Scientist: The site on this EthD domain-containing protein from an Actinomycetes bacterium mixes greasy side chains with charged ones. How can a minibinder cover the first without stranding the second away from water?

The target is: MVKLVFVAYRKKGMTHEEYVERLKVHAELVMTVKDVTRMRKYVQVHPLPGDANVQFLAARGMTLDDMPDGMAEVWWDSVEDMYAGFSGEEGAKAAQLLVEDEARFLDVDRCIAFLADDKVIFDFGHERA

The starting binder is: SEEKRVSKSLLLRLWLVVLESVAEGFNEEELEEKVKEEFKGNEQQEELVEIGKRWFKRYKKYQ

In silico complex, binder last:
């Protein structure tokens, strides 16, 4: 499997609450196009609220301004399946819908994306896996 | 010397043009003309054409 890692920054002037609401709408769009685009898994990574990140980042010489608003992860069976998913008329329309929706709530030029492969070094026991 | 990077916004626009061109059954010359039109007046137009051609070849293979 291969995945897209997408590090997200919200548009200037948007509140965290507005970003979260828009991300819910975006997730519904992803649900409508997941089969056309051959997406196998979609995960939203939400930073923890409260002081945990303030203290963690401060210990590393960072502030909340250095933290992204969140991250998305999307998996395909292969890079070839990802290309095939976007290569047809329906796939091209799905790409347009996704890009247009992202532009409504993301600071696109700040966002970072790359393709990756997971290497699980260790896993926590069976009761929560 | 300083070399300007193509912005992510421009790359996303280019990506959509490439996907539309593949879906419409364009050849490489038609793709190139469409990219030139989309980015008319942009100082990075030639670079975007070259990137677009590489992406077009990739996606067309899996059409």
């Amino acid at each position: 499997m291969v995945k897209l890692v997408f590090v997200a920054y919200r548009k200037k002037g948007m509140t965290h609450e507005e970003y979260v609401e828009r991300l819910k709408v975006h997730a519904e769009l992803v649900m409508t196009v997941k089969d056309v685009t051959r997406m196998r898994k979609y995960v939203q990574v939400h930073p923890l609220p409260g002081d945990a990140n303030v203290q963690f980042l401060a210990a590393r010489g960072m502030t909340l301004d250095d933290m992204p608003d969140g991250m998305a992860e999307v998996w395909w069976d292969s890079v070839e399946d990802m290309y095939a998913g976007f290569s047809g008329e329906e796939g091209a329309k799905a790409a347009q819908l996704l890009v247009e929706d992202e532009a409504r709530f993301l600071d696109v030029d700040r966002c970072i994306a790359f393709l990756a492969d997971d290497k699980v070094i260790f896993d926590f026991g069976h009761e929560r896996a | 010397s300083e070399e300007k990077r193509v912005s992510k916004s421009l790359l996303l626009r280019l990506w959509l043009v490439v996907l539309e061109s593949v879906a419409e059954g364009f050849n490489e010359e038609e793709l190139e003309e469409k990219v030139k039109e989309e980015f008319k007046g942009n100082e990075q137009q030639e670079e975007l054409v070259e990137i677009g051609k590489r992406w077009f070849k990739r996606y067309k293979k899996y059409q």

Colleague: Its first helix lies along the target's F86, A92, A95 and V99 and hydrogen-bonds to D109, while its third helix meets Y83. Residues we name from 80 upward are the target's, and lower numbers are the binder's. All structures here are computed, so every effect on binding is a prediction, not a measurement.

Scientist: Take V to I at position 6, in a loop without steady target contact, and R to I at position 58, which rests against Y83. Is the pair predicted to be neutral?

Colleague: No, beneficial, and this becomes the template. I58 still meets Y83, and I6 stays uninvolved. K8 trades C111 for V108, and S9 loses a hydrogen bond to D109. A nonpolar side chain may suit the tyrosine ring, but neither edit is tested alone.

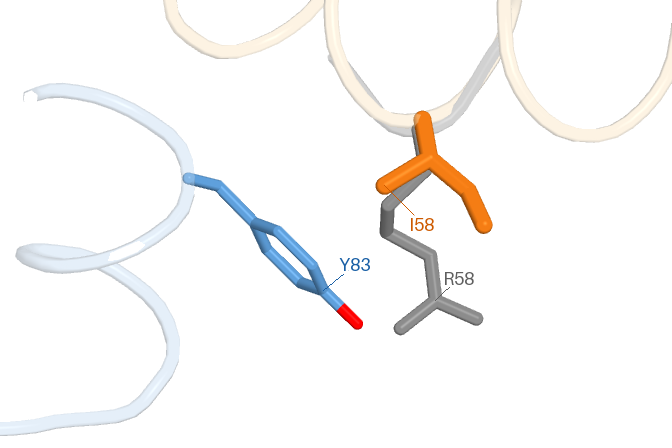
R to I at position 58 beside Y83, with the old side chain gray, the new one orange and target residues blue. Only one of the repeated predictions is pictured each time, with dashes for its possible hydrogen bonds; the text follows the consensus of the predictions, so the two can differ.

Scientist: Next, A to L at position 23, which touches E89, and Y to T at position 62, which covers E80, Y83 and A84. Would this variant be expected to beat the template?

Colleague: Probably not; it would fall far short, with no reliable placement on the target. Leucine may crowd its neighbours, or threonine may cover too little.

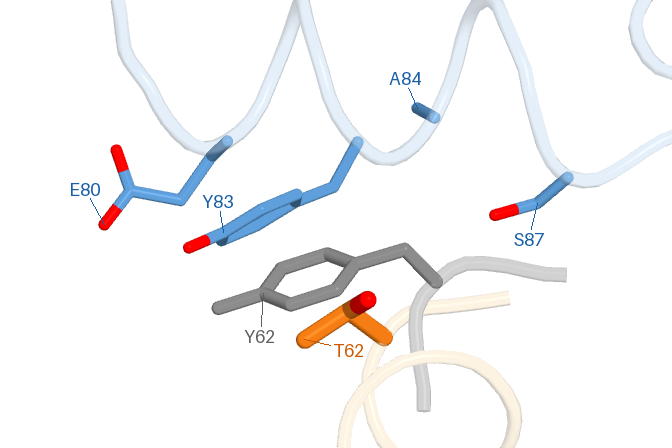
Y to T at position 62, overlaid on the earlier pose near E80, Y83, A84 and S87.

Scientist: L to F at position 19, where leucine nestles against F86 and A92: favourable or unfavourable in the model?

Colleague: Strongly unfavourable, leaving no trustworthy bound arrangement. Both side chains are hydrophobic, so the spot presumably demands a particular shape.

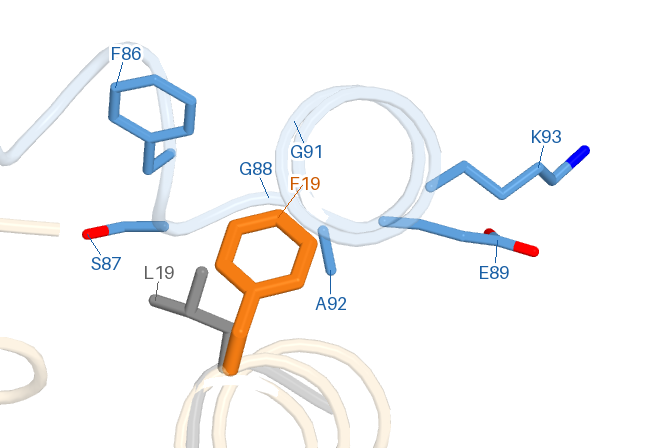
L to F at position 19, overlaid on the earlier pose near F86 and A92.

Scientist: Is A to T at position 23, next to E89, predicted to be neutral when paired with Q to L at position 63, which grazes S87?

Colleague: No, highly detrimental, and the binder's placement becomes uncertain. Threonine's branch may fit poorly where alanine sat, though L63 could also be responsible.

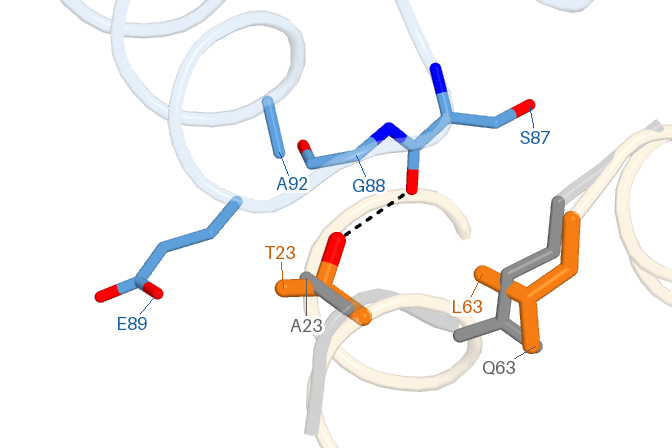
A to T at position 23 and Q to L at position 63, with S87, G88, E89 and A92.

Scientist: Take E to K at position 2 and S to R at position 7, both loop residues without steady target contact. Would the model put them ahead of the template?

Colleague: Most likely, yes, and both carry forward. R7 forms a salt bridge with D109, while K2 stays free. S9 regains its hydrogen bond, K8 returns from V108 to C111, and V22 loses S87. The charge pairing is a plausible cause, although K2 may contribute.

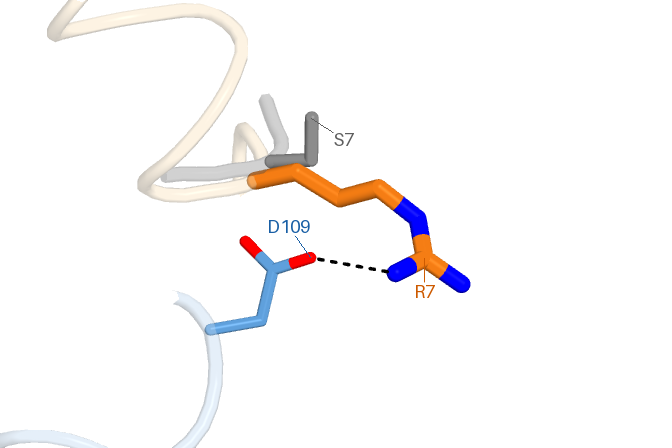
S to R at position 7 beside D109.

Scientist: How does the prediction judge R to T at position 7, the partner of D109, with A to L at position 23, which now sits against G88?

Colleague: Very unfavourably, with no dependable complex. Threonine cannot make a salt bridge, and leucine may be too bulky against a glycine's backbone.

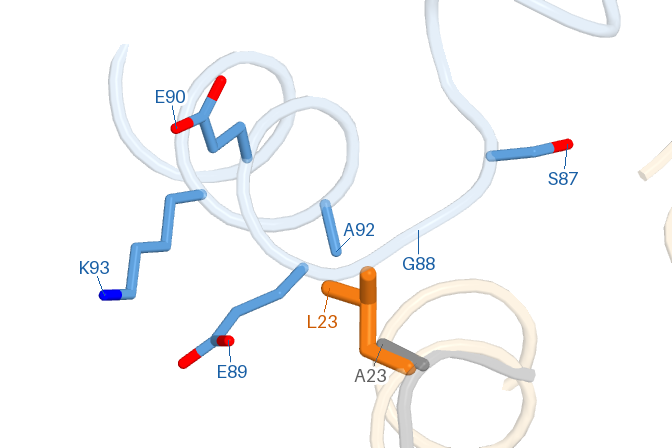
A to L at position 23, overlaid on the earlier pose near G88, E89 and A92.

Scientist: L to V at position 12 comes with W to L at position 15. L12 touches V99, and W15 spans F86, A95 and V99. Is the expected effect neutral?

Colleague: No, severely detrimental, and the model cannot settle on a placement. Both side chains shrink, probably leaving the hydrophobic patch underfilled.

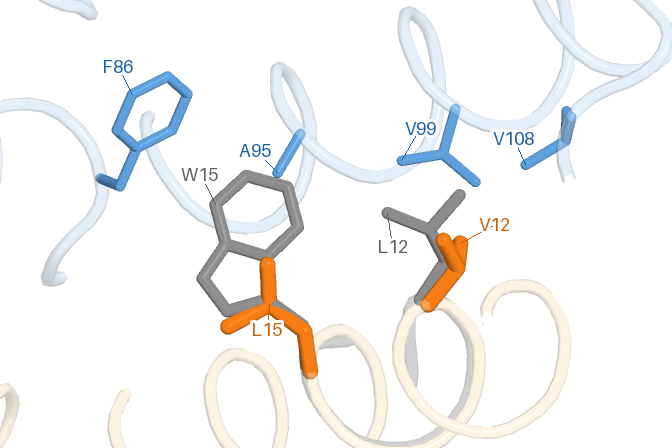
W to L at position 15 and L to V at position 12, with F86, A95, V99 and V108.

Scientist: Consider A to S at position 23, against G88, with Y to K at position 59, which meets Y83 and hydrogen-bonds through its backbone to S87. Would they be predicted to beat the template?

Colleague: Probably not, by a wide margin, and no convincing complex emerges. Lysine keeps the backbone atoms, so the lost ring is a suspect, as is serine's added polarity.

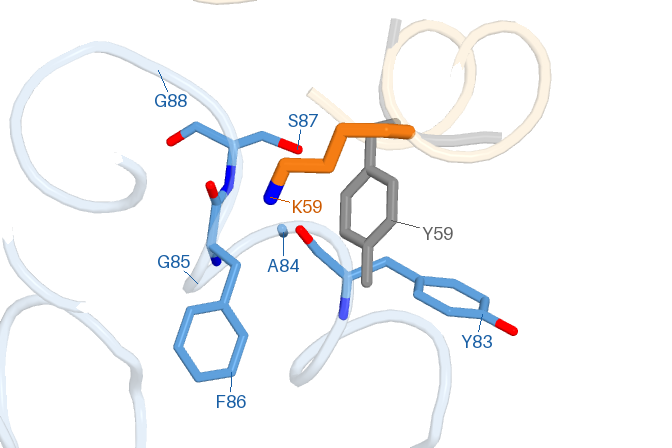
Y to K at position 59, overlaid on the earlier pose near Y83, F86 and S87.

Scientist: L16 lies across A95, Q96 and V99. Is L to E at position 16 computed to be favourable or unfavourable?

Colleague: Heavily unfavourable, without a credible bound position. Burying a charge against alanine and valine probably costs too much lost hydration.

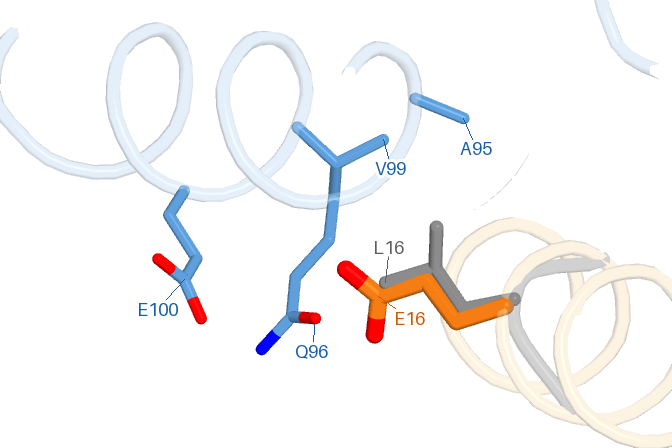
L to E at position 16, overlaid on the earlier pose near A95, Q96, V99 and E100.

Scientist: Now R to T at position 7 with S to E at position 9. R7 pairs with D109, and S9 hydrogen-bonds to it. Neutral in the model?

Colleague: No, very detrimental, and the docking is unreliable. Removing a positive charge and adding a negative one beside an aspartate likely turns attraction into repulsion.

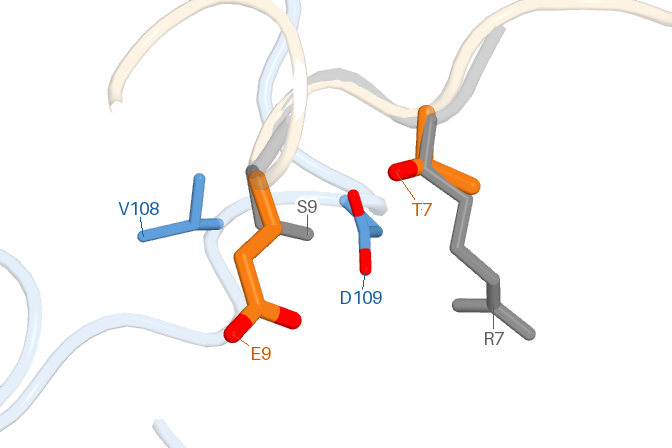
S to E at position 9 and R to T at position 7, overlaid on the earlier pose near V108 and D109.

Scientist: Would you expect L to P at position 19, against F86 and A92, plus Y to F at position 62, against E80, Y83 and A84, to outdo the template?

Colleague: Probably not; the prediction falls far short and gives no firm placement. Proline tends to break helices, so this says little about the tyrosine's hydroxyl.

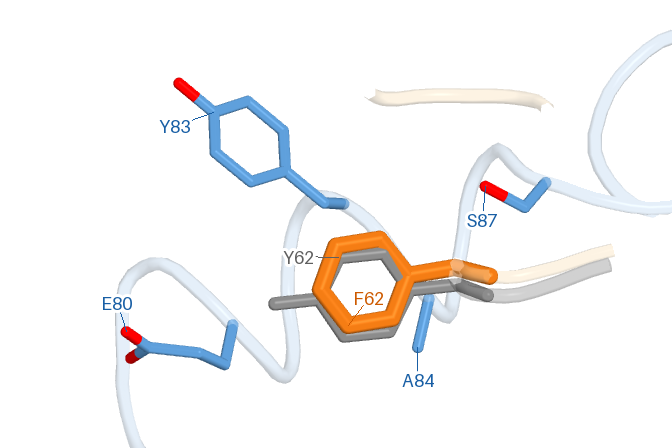
Y to F at position 62, with E80, Y83, A84 and S87.

Scientist: What is the predicted effect of R to K at position 7, which bridges to D109, with N to T at position 27, a loop residue without steady contact?

Colleague: Strongly unfavourable. K7 only brushes D109, and T27 stays off the target. Arginine's reach and forked tip may matter beyond its charge, though T27 could disturb its own loop.

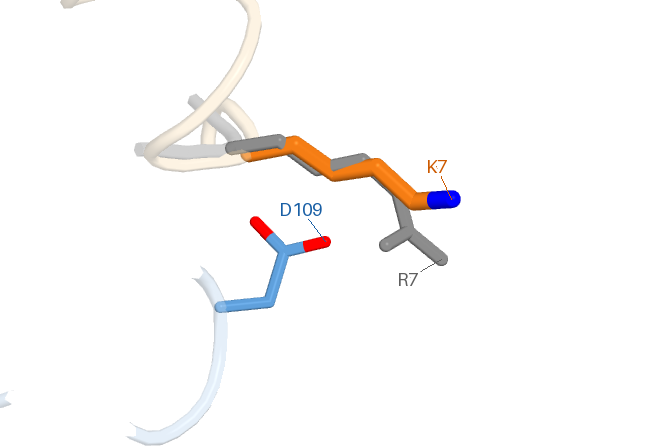
R to K at position 7 beside D109.

Scientist: Is R to N at position 7, by D109, with Y to N at position 59, by Y83 and S87, computed to be neutral?

Colleague: No, deeply detrimental, with the binding geometry unresolved. Asparagine supplies neither charge nor ring, and either loss could explain it.

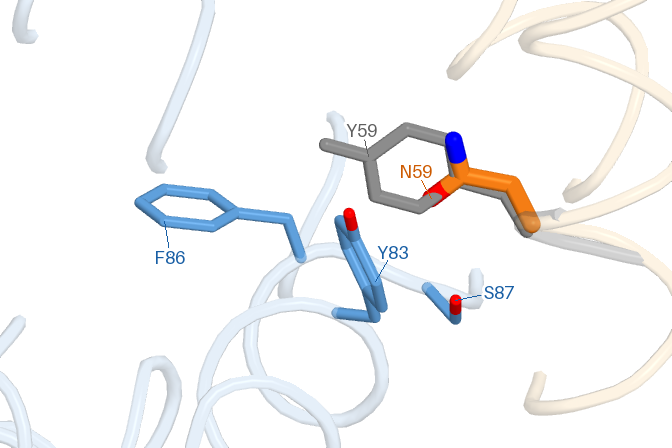
Y to N at position 59, overlaid on the earlier pose near Y83, F86 and S87.

Scientist: Assuming L to I at position 19, against F86 and A92, were built, would it be expected to beat the template?

Colleague: Probably not; it would trail badly. I19 keeps both partners, but the binder shifts, Y59 loses its hydrogen bond to S87, and Y62 leaves A84. Even moving a branch seems to spoil the fit, consistent with the phenylalanine and proline variants.

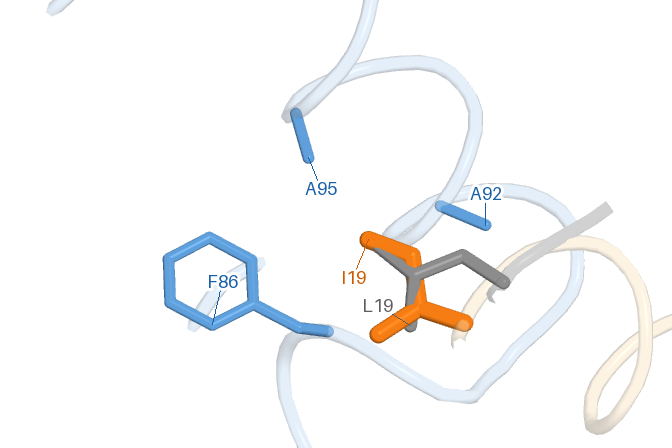
L to I at position 19, with F86, A92 and A95.

Scientist: E20 only skims A92. Is E to F at position 20 favourable or unfavourable in the prediction?

Colleague: Favourable, and it joins the template. F20 lies against A92, K93 and Q96. The ring probably extends the hydrophobic face over alanine and the carbon stems of those polar side chains.

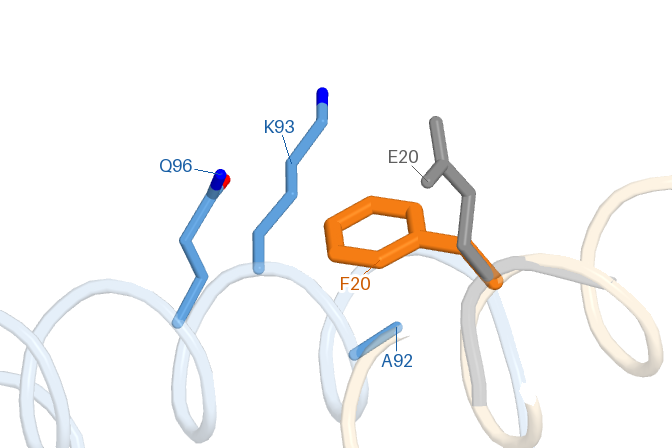
E to F at position 20, with A92, K93 and Q96.

Scientist: Are K to R at position 60, without steady contact, and Q to A at position 63, grazing S87, expected to be neutral?

Colleague: Yes, about neutral, so the template stays. R60 finds no partner and A63 still just reaches S87, suggesting that neither contributes much.

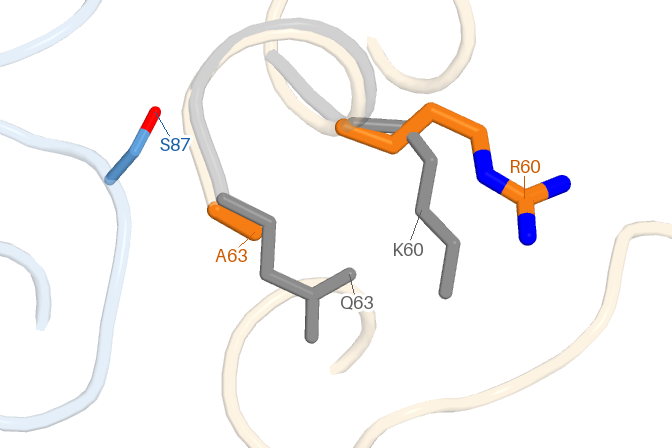
Q to A at position 63 and K to R at position 60, with S87.

Scientist: Would S to A at position 21 with E to Q at position 47, both helical and lacking steady target contact, be predicted to win?

Colleague: Probably not; they would fall short. Neither new residue engages the target, though A23 loses G88. The contacts give no clear explanation.

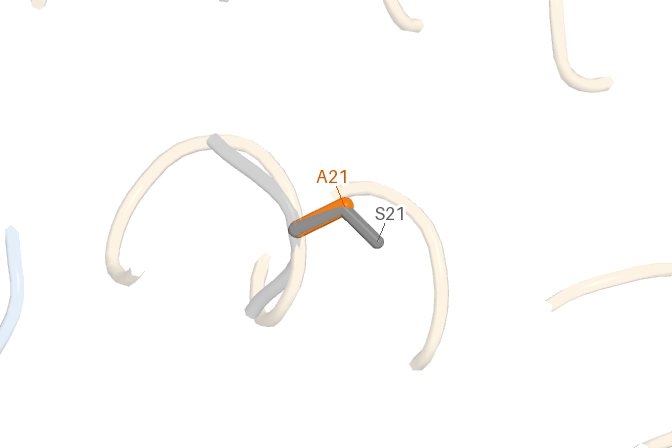
S to A at position 21, with no target residue close enough to draw.

Scientist: And L to R at position 16, over A95, Q96 and V99: which way does the prediction go?

Colleague: Sharply unfavourable, with no well-defined complex. Both charges fare badly here, so the position apparently needs a nonpolar side chain.

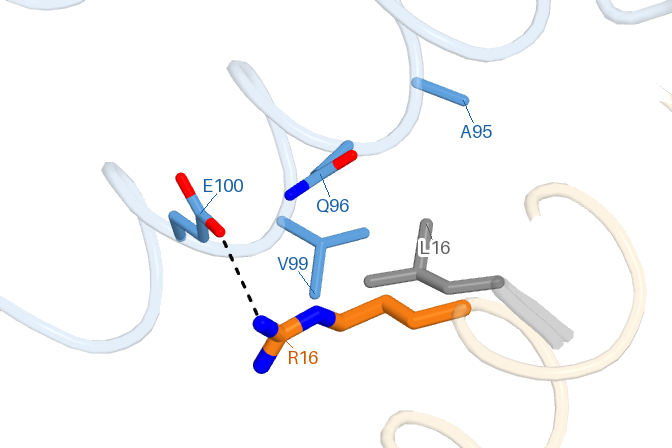
L to R at position 16, with A95, Q96, V99 and E100.

Scientist: Take L to G at position 11, in the first helix, and K to I at position 40, in a loop, neither steadily touching the target. Neutral in the model?

Colleague: Yes, roughly, and they are not kept. Both remain uninvolved, which may explain the tolerance, while K8 adds a contact with V108.

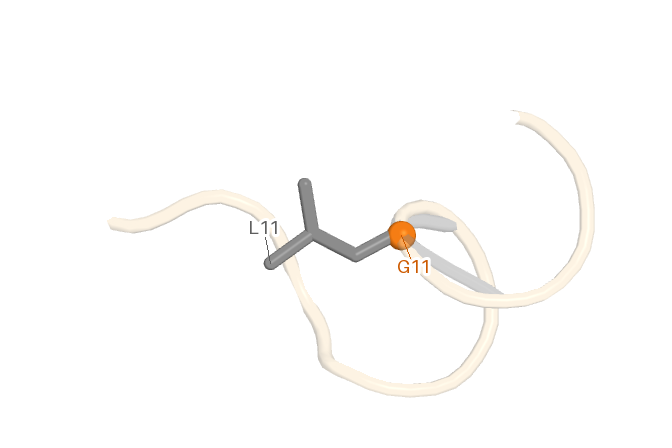
L to G at position 11, with no target residue close enough to draw.

Scientist: Which design comes out best overall?

Colleague: The one carrying K2, I6, R7, F20 and I58. Its predicted binding is far better than the start's, with a confidently modelled interface.

Its sequence is: SKEKRIRKSLLLRLWLVVLFSVAEGFNEEELEEKVKEEFKGNEQQEELVEIGKRWFKIYKKYQ

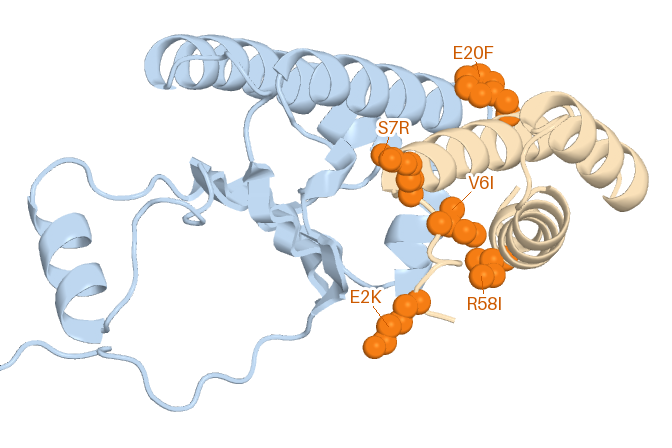
The final complex, with the target pale blue, the binder pale orange and side chains that differ from the start as orange spheres.

Scientist: So what does this target want from a binder?

Colleague: The predictions favor a hydrophobic helix face, with L12, W15, L16 and L19 covering the target's F86, A92, A95 and V99, and F20 extending toward K93 and Q96. At one end, R7, K8 and S9 surround the target's D109 with positive charge and hydrogen bonds. At the other, small A23 sits against G88 and E89, while I58, Y59 and Y62 gather around Y83.

The clearest things to avoid are charge at position 16 and reshaping the leucine at 19. Paired edits also argue, less directly, against shrinking 12 and 15, enlarging 23, removing the rings at 59 and 62, replacing R7, or putting an acid beside the target's D109.